# Side-chain preferences of a minibinder on the β-sheet of NapD

An arginine stood out on the β-sheet of the chaperone NapD, placing a positive charge beside a patch of leucine and isoleucine side chains. This face of the target was the site for an 84-residue helical minibinder. Every effect on binding described here came from a computed assessment of a modelled structure, and nothing was measured.

Target sequence: MTKSDTGVCGTNVCGVLVHALPARADEIARALEAIPGSELHAVLDGGRLIVTLEDTDTATALSGLETIHRTPGVVAAALVYHGFDPDRGPAAPHVMEA

Starting binder sequence: RMMSRRDMRRKKVEIGYIALKLQDKYPNELKIIAKLGGAAEGLFQELVEKLMPEFRKEFPDESEEEIRRMAIAGVTALVIIAAN

Predicted structure:
């Protein structure tokens, strides 16, 4: 578990699927755009959003994901990465540990 | 390393778009997988197989192994979402 390559974001960019309350989707999309390192790519029916996160001078992509989870109206968010292969961490207890 | 930041971003975004199409077609299956976990591994793999052609079409130069990883990543994210 050494390297903190927790599977959160690969090296440069991580994708996030976000499910927000449908009636507030546009409001939530704008809130997510304010997160350092985020880029909004889609706002789809049913409150579904596609966002990417990157590290910045002031924040990590991981902290951006935490901010997404804490954003009011966000029901769920999940990282999109290459699955379980990994980087060696097995089960790299990805999210399960933290 | 050949992949630029733009290419990496595109891959992650396309996984999201393609996965969401699957969610539109199989929302109940995703909920079943989210509820049953490992007991629904067969259904999980069925959904992975449904995504494979879409990823092959979008990323024709990727190996089959990488295509499968992308499909697994997509279904996995959808299952996490469905668990809520």
């Amino acid at each position: 578990m050494t390297k903190s390559d927790t599977g959160v974001c690969g090296t440069n960019v991580c994708g996030v699927l976000v499910h927000a309350l449908p009636a507030r989707a546009d409001e939530i999309a704008r809130a997510l755009e304010a997160i350092p390192g985020s880029e909004l790519h889609a706002v789809l029916d049913g409150g579904r959003l596609i966002v990417t996160l990157e590290d910045t001078d002031t924040a990590t992509a991981l902290s951006g994901l935490e901010t997404i989870h804490r954003t009011p109206g966000v029901v769920a968010a999940a990282l999109v990465y290459h699955g379980f292969d990994p980087d060696r961490g097995p089960a790299a207890p990805h999210v399960m540990e933290a | 390393r050949m992949m630029s930041r733009r290419d990496m971003r595109r891959k992650k975004v396309e996984i999201g778009y393609i996965a969401l199409k699957l969610q539109d077609k199989y929302p109940n299956e995703l909920k079943i997988i989210a509820k049953l976990g490992g007991a629904a591994e067969g259904l999980f793999q069925e959904l992975v197989e449904k995504l494979m052609p879409e990823f092959r079409k979008e990323f024709p130069d990727e190996s089959e192994e990488e295509i499968r990883r992308m499909a697994i990543a997509g279904v996995t994210a959808l299952v996490i979402i469905a668990a809520n």

In the starting model, that arginine, target R48, met Q23 and D24 of binder helix 1. The same helix ran across target I50 and H41 to the acidic pair E39 and E54, while binder helix 4 followed the target from A76 to F84. Each candidate was made from the running best and compared with it.

## Polar and nonpolar contacts along helix 1

The first candidate, Q23→L, was far less likely to bind, by the model. Binder Q23 had formed a hydrogen bond with target R48, and with leucine there the binder could not be placed reliably. Leucine cannot accept a hydrogen bond through its side chain, which probably made it a poor partner for the arginine.

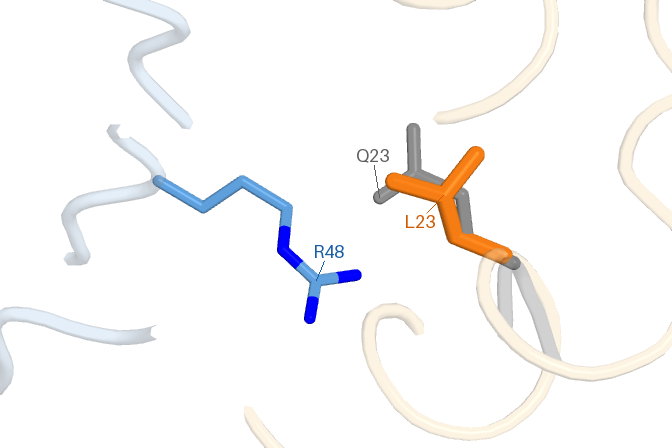
Q23→L overlaid on the earlier pose beside target R48, with the old side chain in gray, the new one in orange and the target in blue. Each close-up shows one of several predicted models, with close polar atoms joined by dashes; the text follows the consensus of the predictions, so the two can differ.

With M8→L, predicted affinity stayed about the same. Binder M8 had only grazed target T11, N12 and V13, whereas leucine rested against target V13. The firmer contact brought no evident benefit, and methionine was retained.

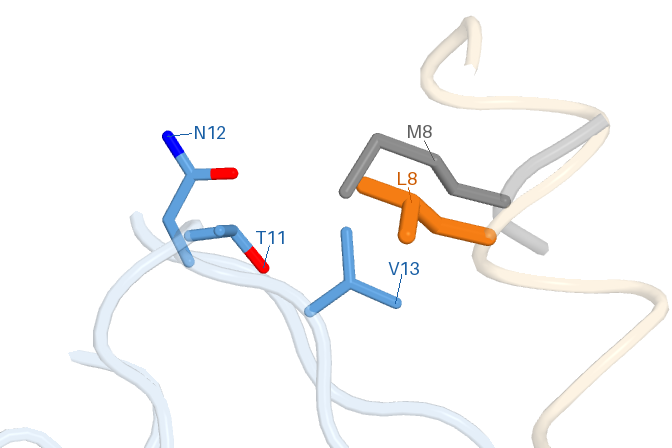
M8→L beside target T11, N12 and V13.

## Helix 4 and the strand bearing target H82

Predicted affinity fell sharply for R69→G + A77→F. Binder R69 had lain against target H82, and binder A77 had lightly touched target A78, L79 and V80; the candidate gave no dependable binding geometry. Glycine may have destabilized the helix, or phenylalanine may have crowded the strand, but the two effects could not be separated.

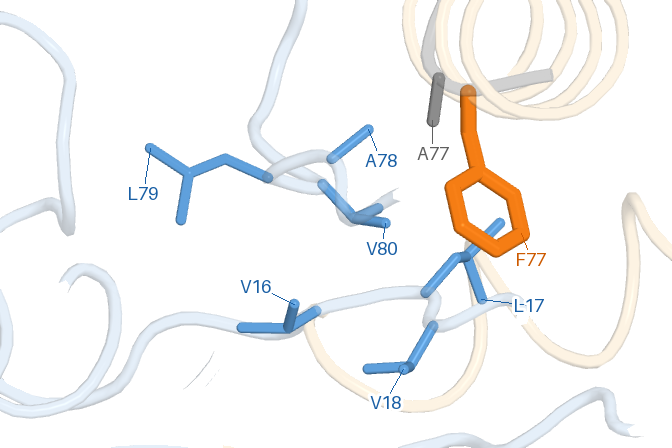
A77→F overlaid on the earlier pose, with target V16 to V18 and A78 to V80.

E66→H + R69→N was about as good a predicted binder as the running best and was not kept. Binder H66 lost the glutamate's hydrogen bond to target H82, and N69 left H82 to brush target Y81. Elsewhere, binder M8 gained contact with target V13 while binder K12 lost its hydrogen bond to that residue's backbone. The original contacts with H82 therefore appeared dispensable.

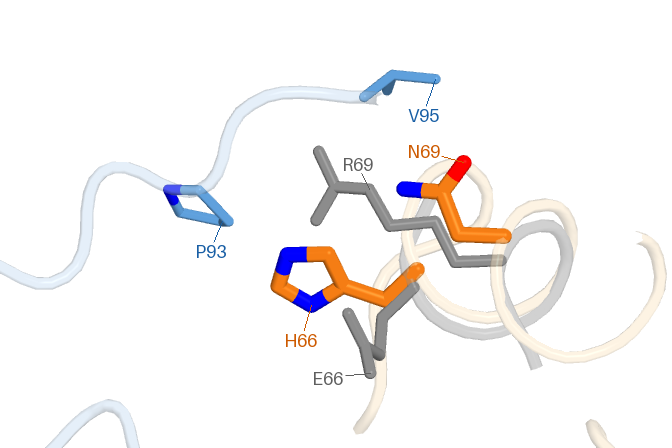
E66→H + R69→N with target P93 and V95, the old binder overlaid on the new pose.

## Small side chains facing the sheet

V13→T, in binder helix 1, was expected to be a much weaker binder. The valine had sat against target H41 and I50, and the model found no convincing placement for the threonine candidate. Because the two side chains are nearly the same shape, the likely cost was burying a hydroxyl where a methyl group had been.

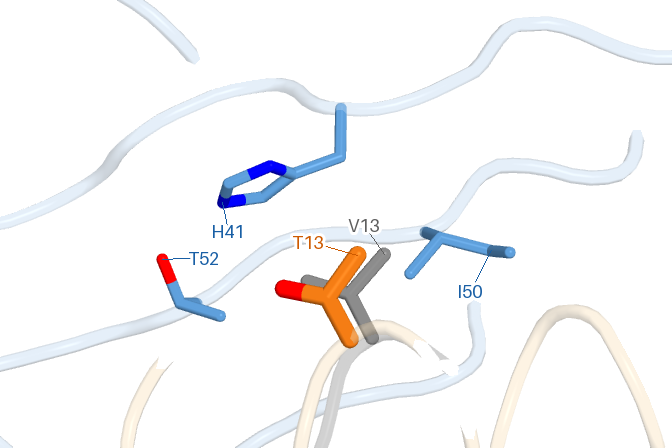
Binder V13→T overlaid on the earlier pose, with target H41, I50 and T52.

In helix 4, A73→I gave a far lower predicted affinity. Binder A73 had been tucked against target Y81, and with isoleucine the arrangement of the complex became uncertain. A bulky, β-branched side chain probably did not fit where the helix ran so close to the strand.

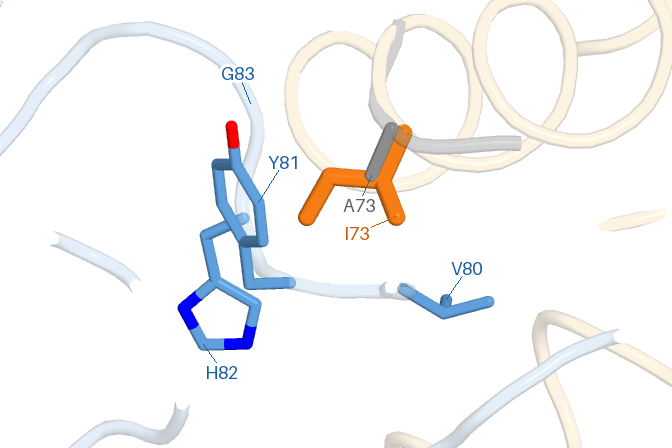
A73→I overlaid on the earlier pose, with target V80, Y81, H82 and G83.

The candidate I15→F + A73→L was a poorer predicted binder. Binder I15 and A73 had contacted target V80 and Y81, respectively, and no reliable complex emerged once both were enlarged. Crowding at position 73 would agree with the isoleucine result, although F15 may also have contributed. The starting design remained the running best.

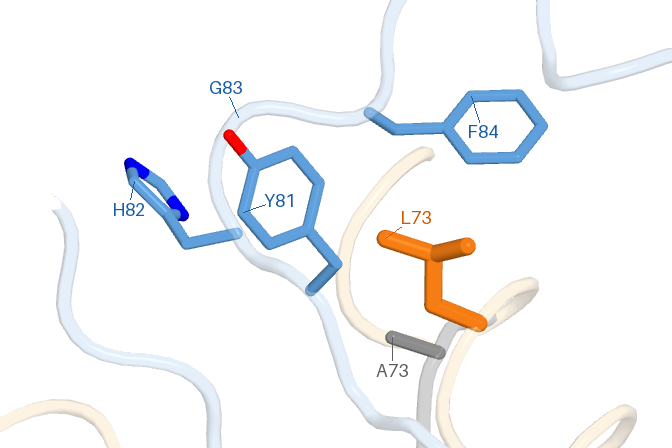
A73→L with target Y81, H82, G83 and F84.

Predicted affinity rose with A73→S, which became the running best. Serine kept the contact with target Y81 and added a hydrogen bond to the backbone of target V80. Binder M8 and R9 also gained packing against target V13 and E39, respectively. Serine was apparently small enough for the gap while offering a hydroxyl to a backbone group that alanine could not engage.

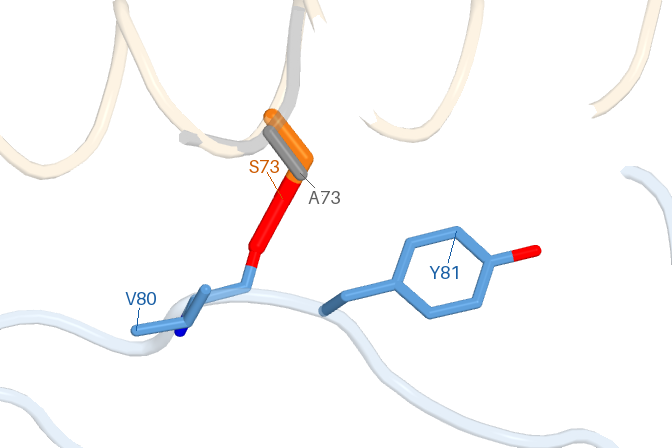
A73→S with target V80 and Y81, the old binder overlaid on the new pose.

## The patch around target L17 and R48

I15→M + L20→F was expected to be a much stronger binder, and both changes were carried forward. Binder L20 had touched target L17 and I50 in the running best. F20 kept these, extended to target H19, L44 and R48, and made a hydrogen bond to R48 through its backbone. Binder M15 retained the isoleucine's contact with target V80 but not with Y81.

Nearby, binder K11 and E66 gained packing against target H82, while binder E66, M70 and S73 lost contacts with target Y81. Fuller coverage of the nonpolar patch by the aromatic ring was a plausible source of the gain, but neither change was tested alone.

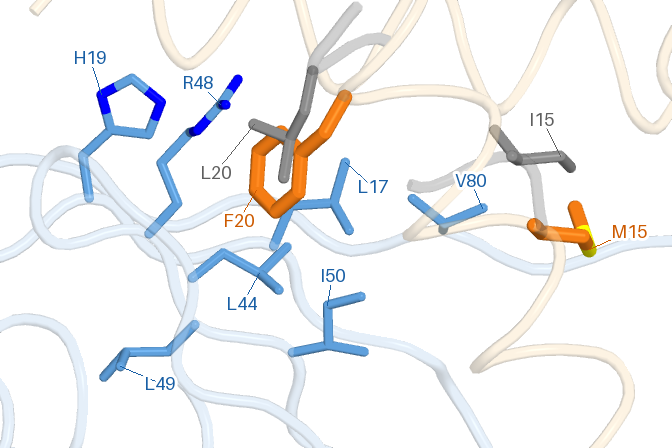
I15→M + L20→F with target L17, H19, L44, R48, I50 and V80.

For F20→Q + E66→S, predicted affinity was far lower. The model no longer settled on a position for the binder, which had given up both the ring over the patch and the glutamate that bonded to target H82. Since E66 had been replaced earlier at little apparent cost, suspicion fell mainly on the polar glutamine, though the pair did not isolate it.

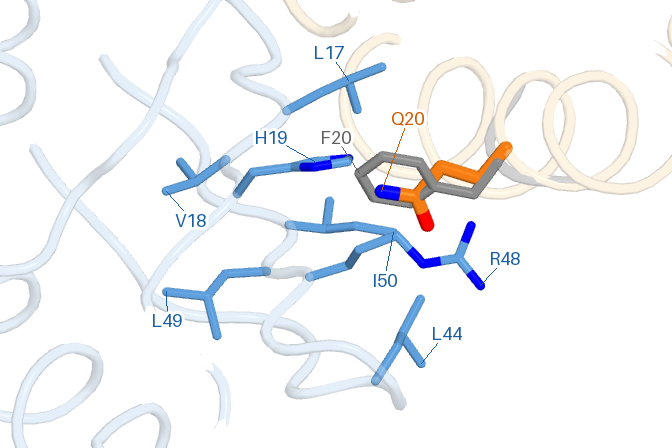
F20→Q overlaid on the earlier pose, with target L17, H19, L44, R48 and I50.

By the model, L78→Y made the design much less likely to bind. Binder L78, in helix 4, had made only glancing contact with target L17, yet the tyrosine candidate lacked a trustworthy docking position. So slight a contact did not explain the loss; the larger side chain may have disturbed the binder's own packing.

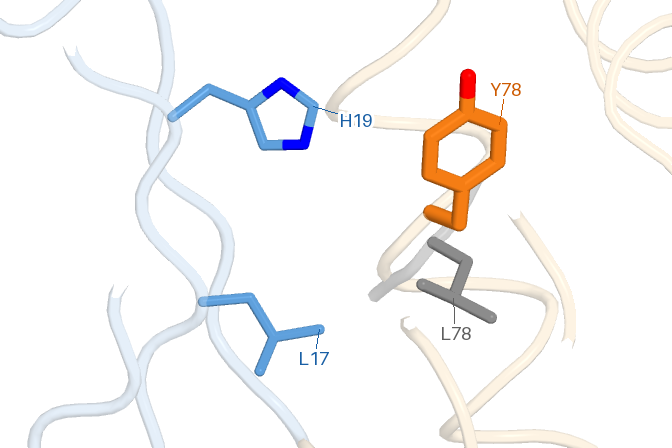
Binder L78→Y with target L17 and H19.

F20→L + Q23→L was a far poorer predicted binder. Binder L20 still reached target L17, R48 and I50, but lost H19, L44 and the backbone hydrogen bond to R48. Binder L23 merely leaned on R48, where glutamine had hydrogen-bonded to both H19 and R48. The binder also shifted, trading packing at target H82 for contacts with target Y81. Reduced nonpolar coverage and lost hydrogen bonds could both have mattered.

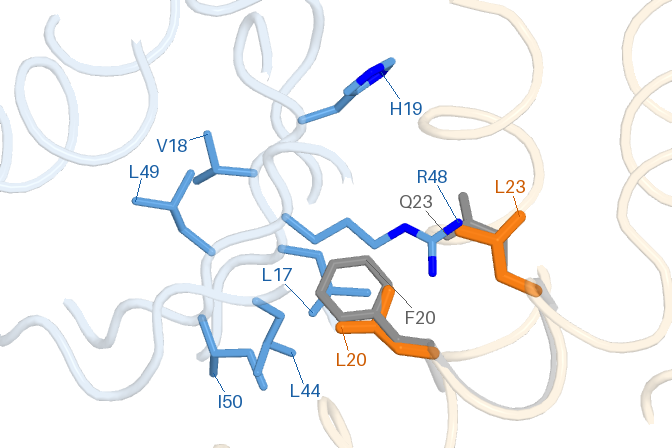
F20→L + Q23→L with target L17, H19, L44, R48 and I50.

Predicted affinity fell steeply with D24→F. Binder D24 had formed a salt bridge with target R48, and its replacement left the binding mode unresolved. An aromatic ring apparently could not substitute for a negative charge next to the arginine.

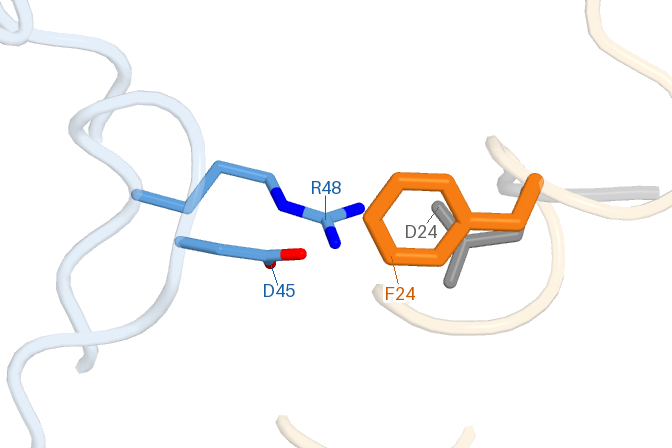
D24→F overlaid on the earlier pose, with target D45 and R48.

## The surface over target G15

K12→L had a higher predicted affinity and became the running best. Binder K12 had hydrogen-bonded to the backbone of target V13 and lain against target G15, Y81 and H82. Leucine gave up that bond and H82, and nestled against target V13, C14, G15 and Y81. Glycine leaves a shallow hollow in a sheet, which a compact nonpolar side chain may have filled without the cost of burying a charge.

Neighboring contacts also rearranged. Binder R5 reached target V13, binder M8 reached target G83, binder K11 moved from target H82 to Y81, and binder R9 lost its packing against target V13 and H41.

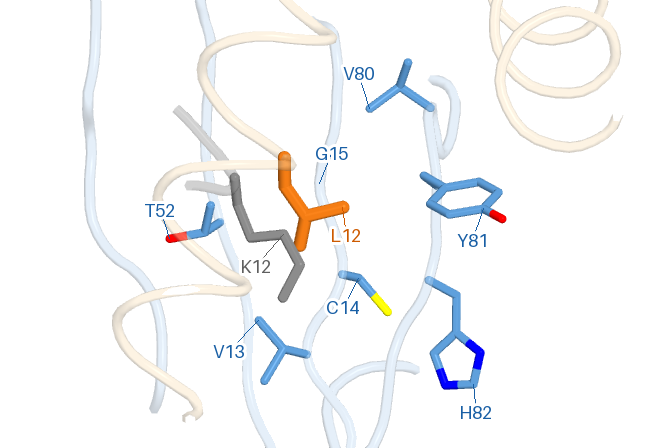
K12→L with target V13, C14, G15, Y81 and H82.

## The binder's termini

R1→S left predicted affinity essentially unchanged and was not adopted. Neither arginine nor serine made a lasting contact with the target from this position in the binder's N-terminal loop, consistent with a residue outside the interface.

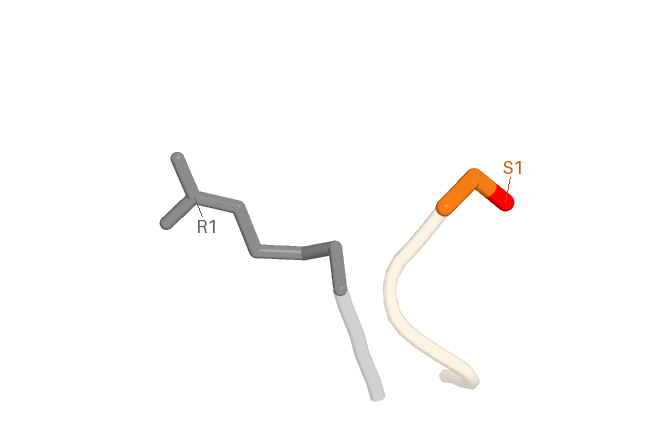
R1→S, the old binder overlaid on the new pose, with no target residue near enough to be drawn.

R1→F was about as likely to bind as the running best, by the model, and R1 was retained. Like the arginine, the ring found no stable partner on the target. Binder R5 lost contact with target V13 and binder S73 lost its hydrogen bond to target V80, a reason for caution in weighting any single modelled bond.

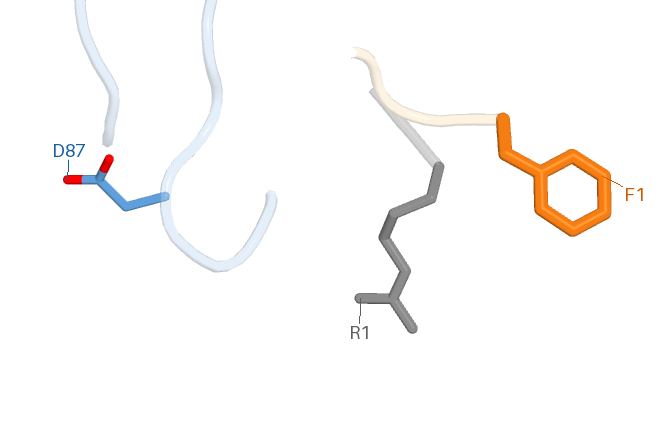
R1→F with target D87.

At the C-terminus, N84→E made no appreciable difference to predicted affinity. Binder N84 had rested on target A76, whereas glutamate only skimmed target V75. This peripheral contact seemed to contribute little, and the change was not kept.

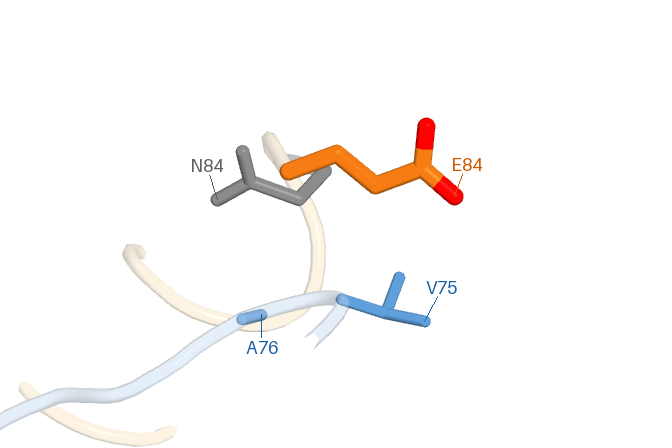
Binder N84→E with target V75 and A76.

## The interface as a whole

The best design overall carried K12→L + I15→M + L20→F + A73→S. It was a far better predicted binder than the start, and its interface was modelled with confidence.

Final binder sequence: RMMSRRDMRRKLVEMGYIAFKLQDKYPNELKIIAKLGGAAEGLFQELVEKLMPEFRKEFPDESEEEIRRMAISGVTALVIIAAN

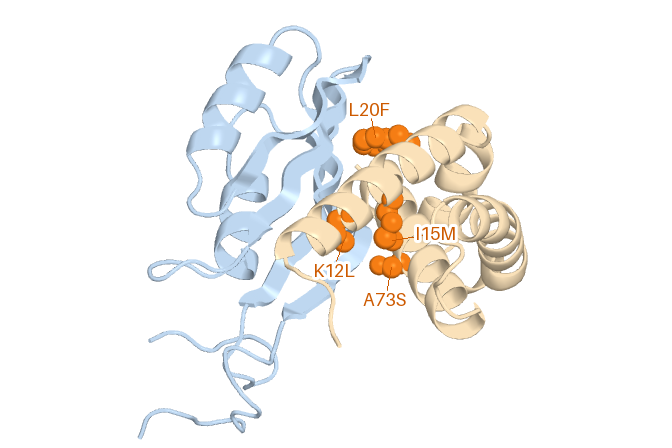
The whole final complex, with the target in pale blue, the binder in pale orange and the side chains that differ from the start as orange spheres.

The predictions favored a nonpolar stripe on binder helix 1, flanked by polar partners for the target's charges. The stripe comprised leucine at position 12 over target G15, valine at 13 against target H41, methionine at 15 near target V80 and Y81, and phenylalanine at 20 across target L17, H19, L44 and I50, the last two changes having been favored as a pair. At one end, target R48 was best served by a hydrogen-bonding glutamine at 23 and an acidic residue at 24. At the other, binder R9 formed salt bridges with target E39 and E54, although it was never varied, nor were the contacting binder residues Y17, I80 and I81.

On helix 4, the predictions favored a small hydrogen-bonding residue at position 73, close to the backbone of target V80. They argued against added bulk at binder positions 73 and 78, and possibly 77; against polar residues at 13 and probably 20; and against hydrophobic replacements at 23 and 24. Binder positions 1, 8 and 84 tolerated the changes tried, as did 66 and 69 when changed together to histidine and asparagine.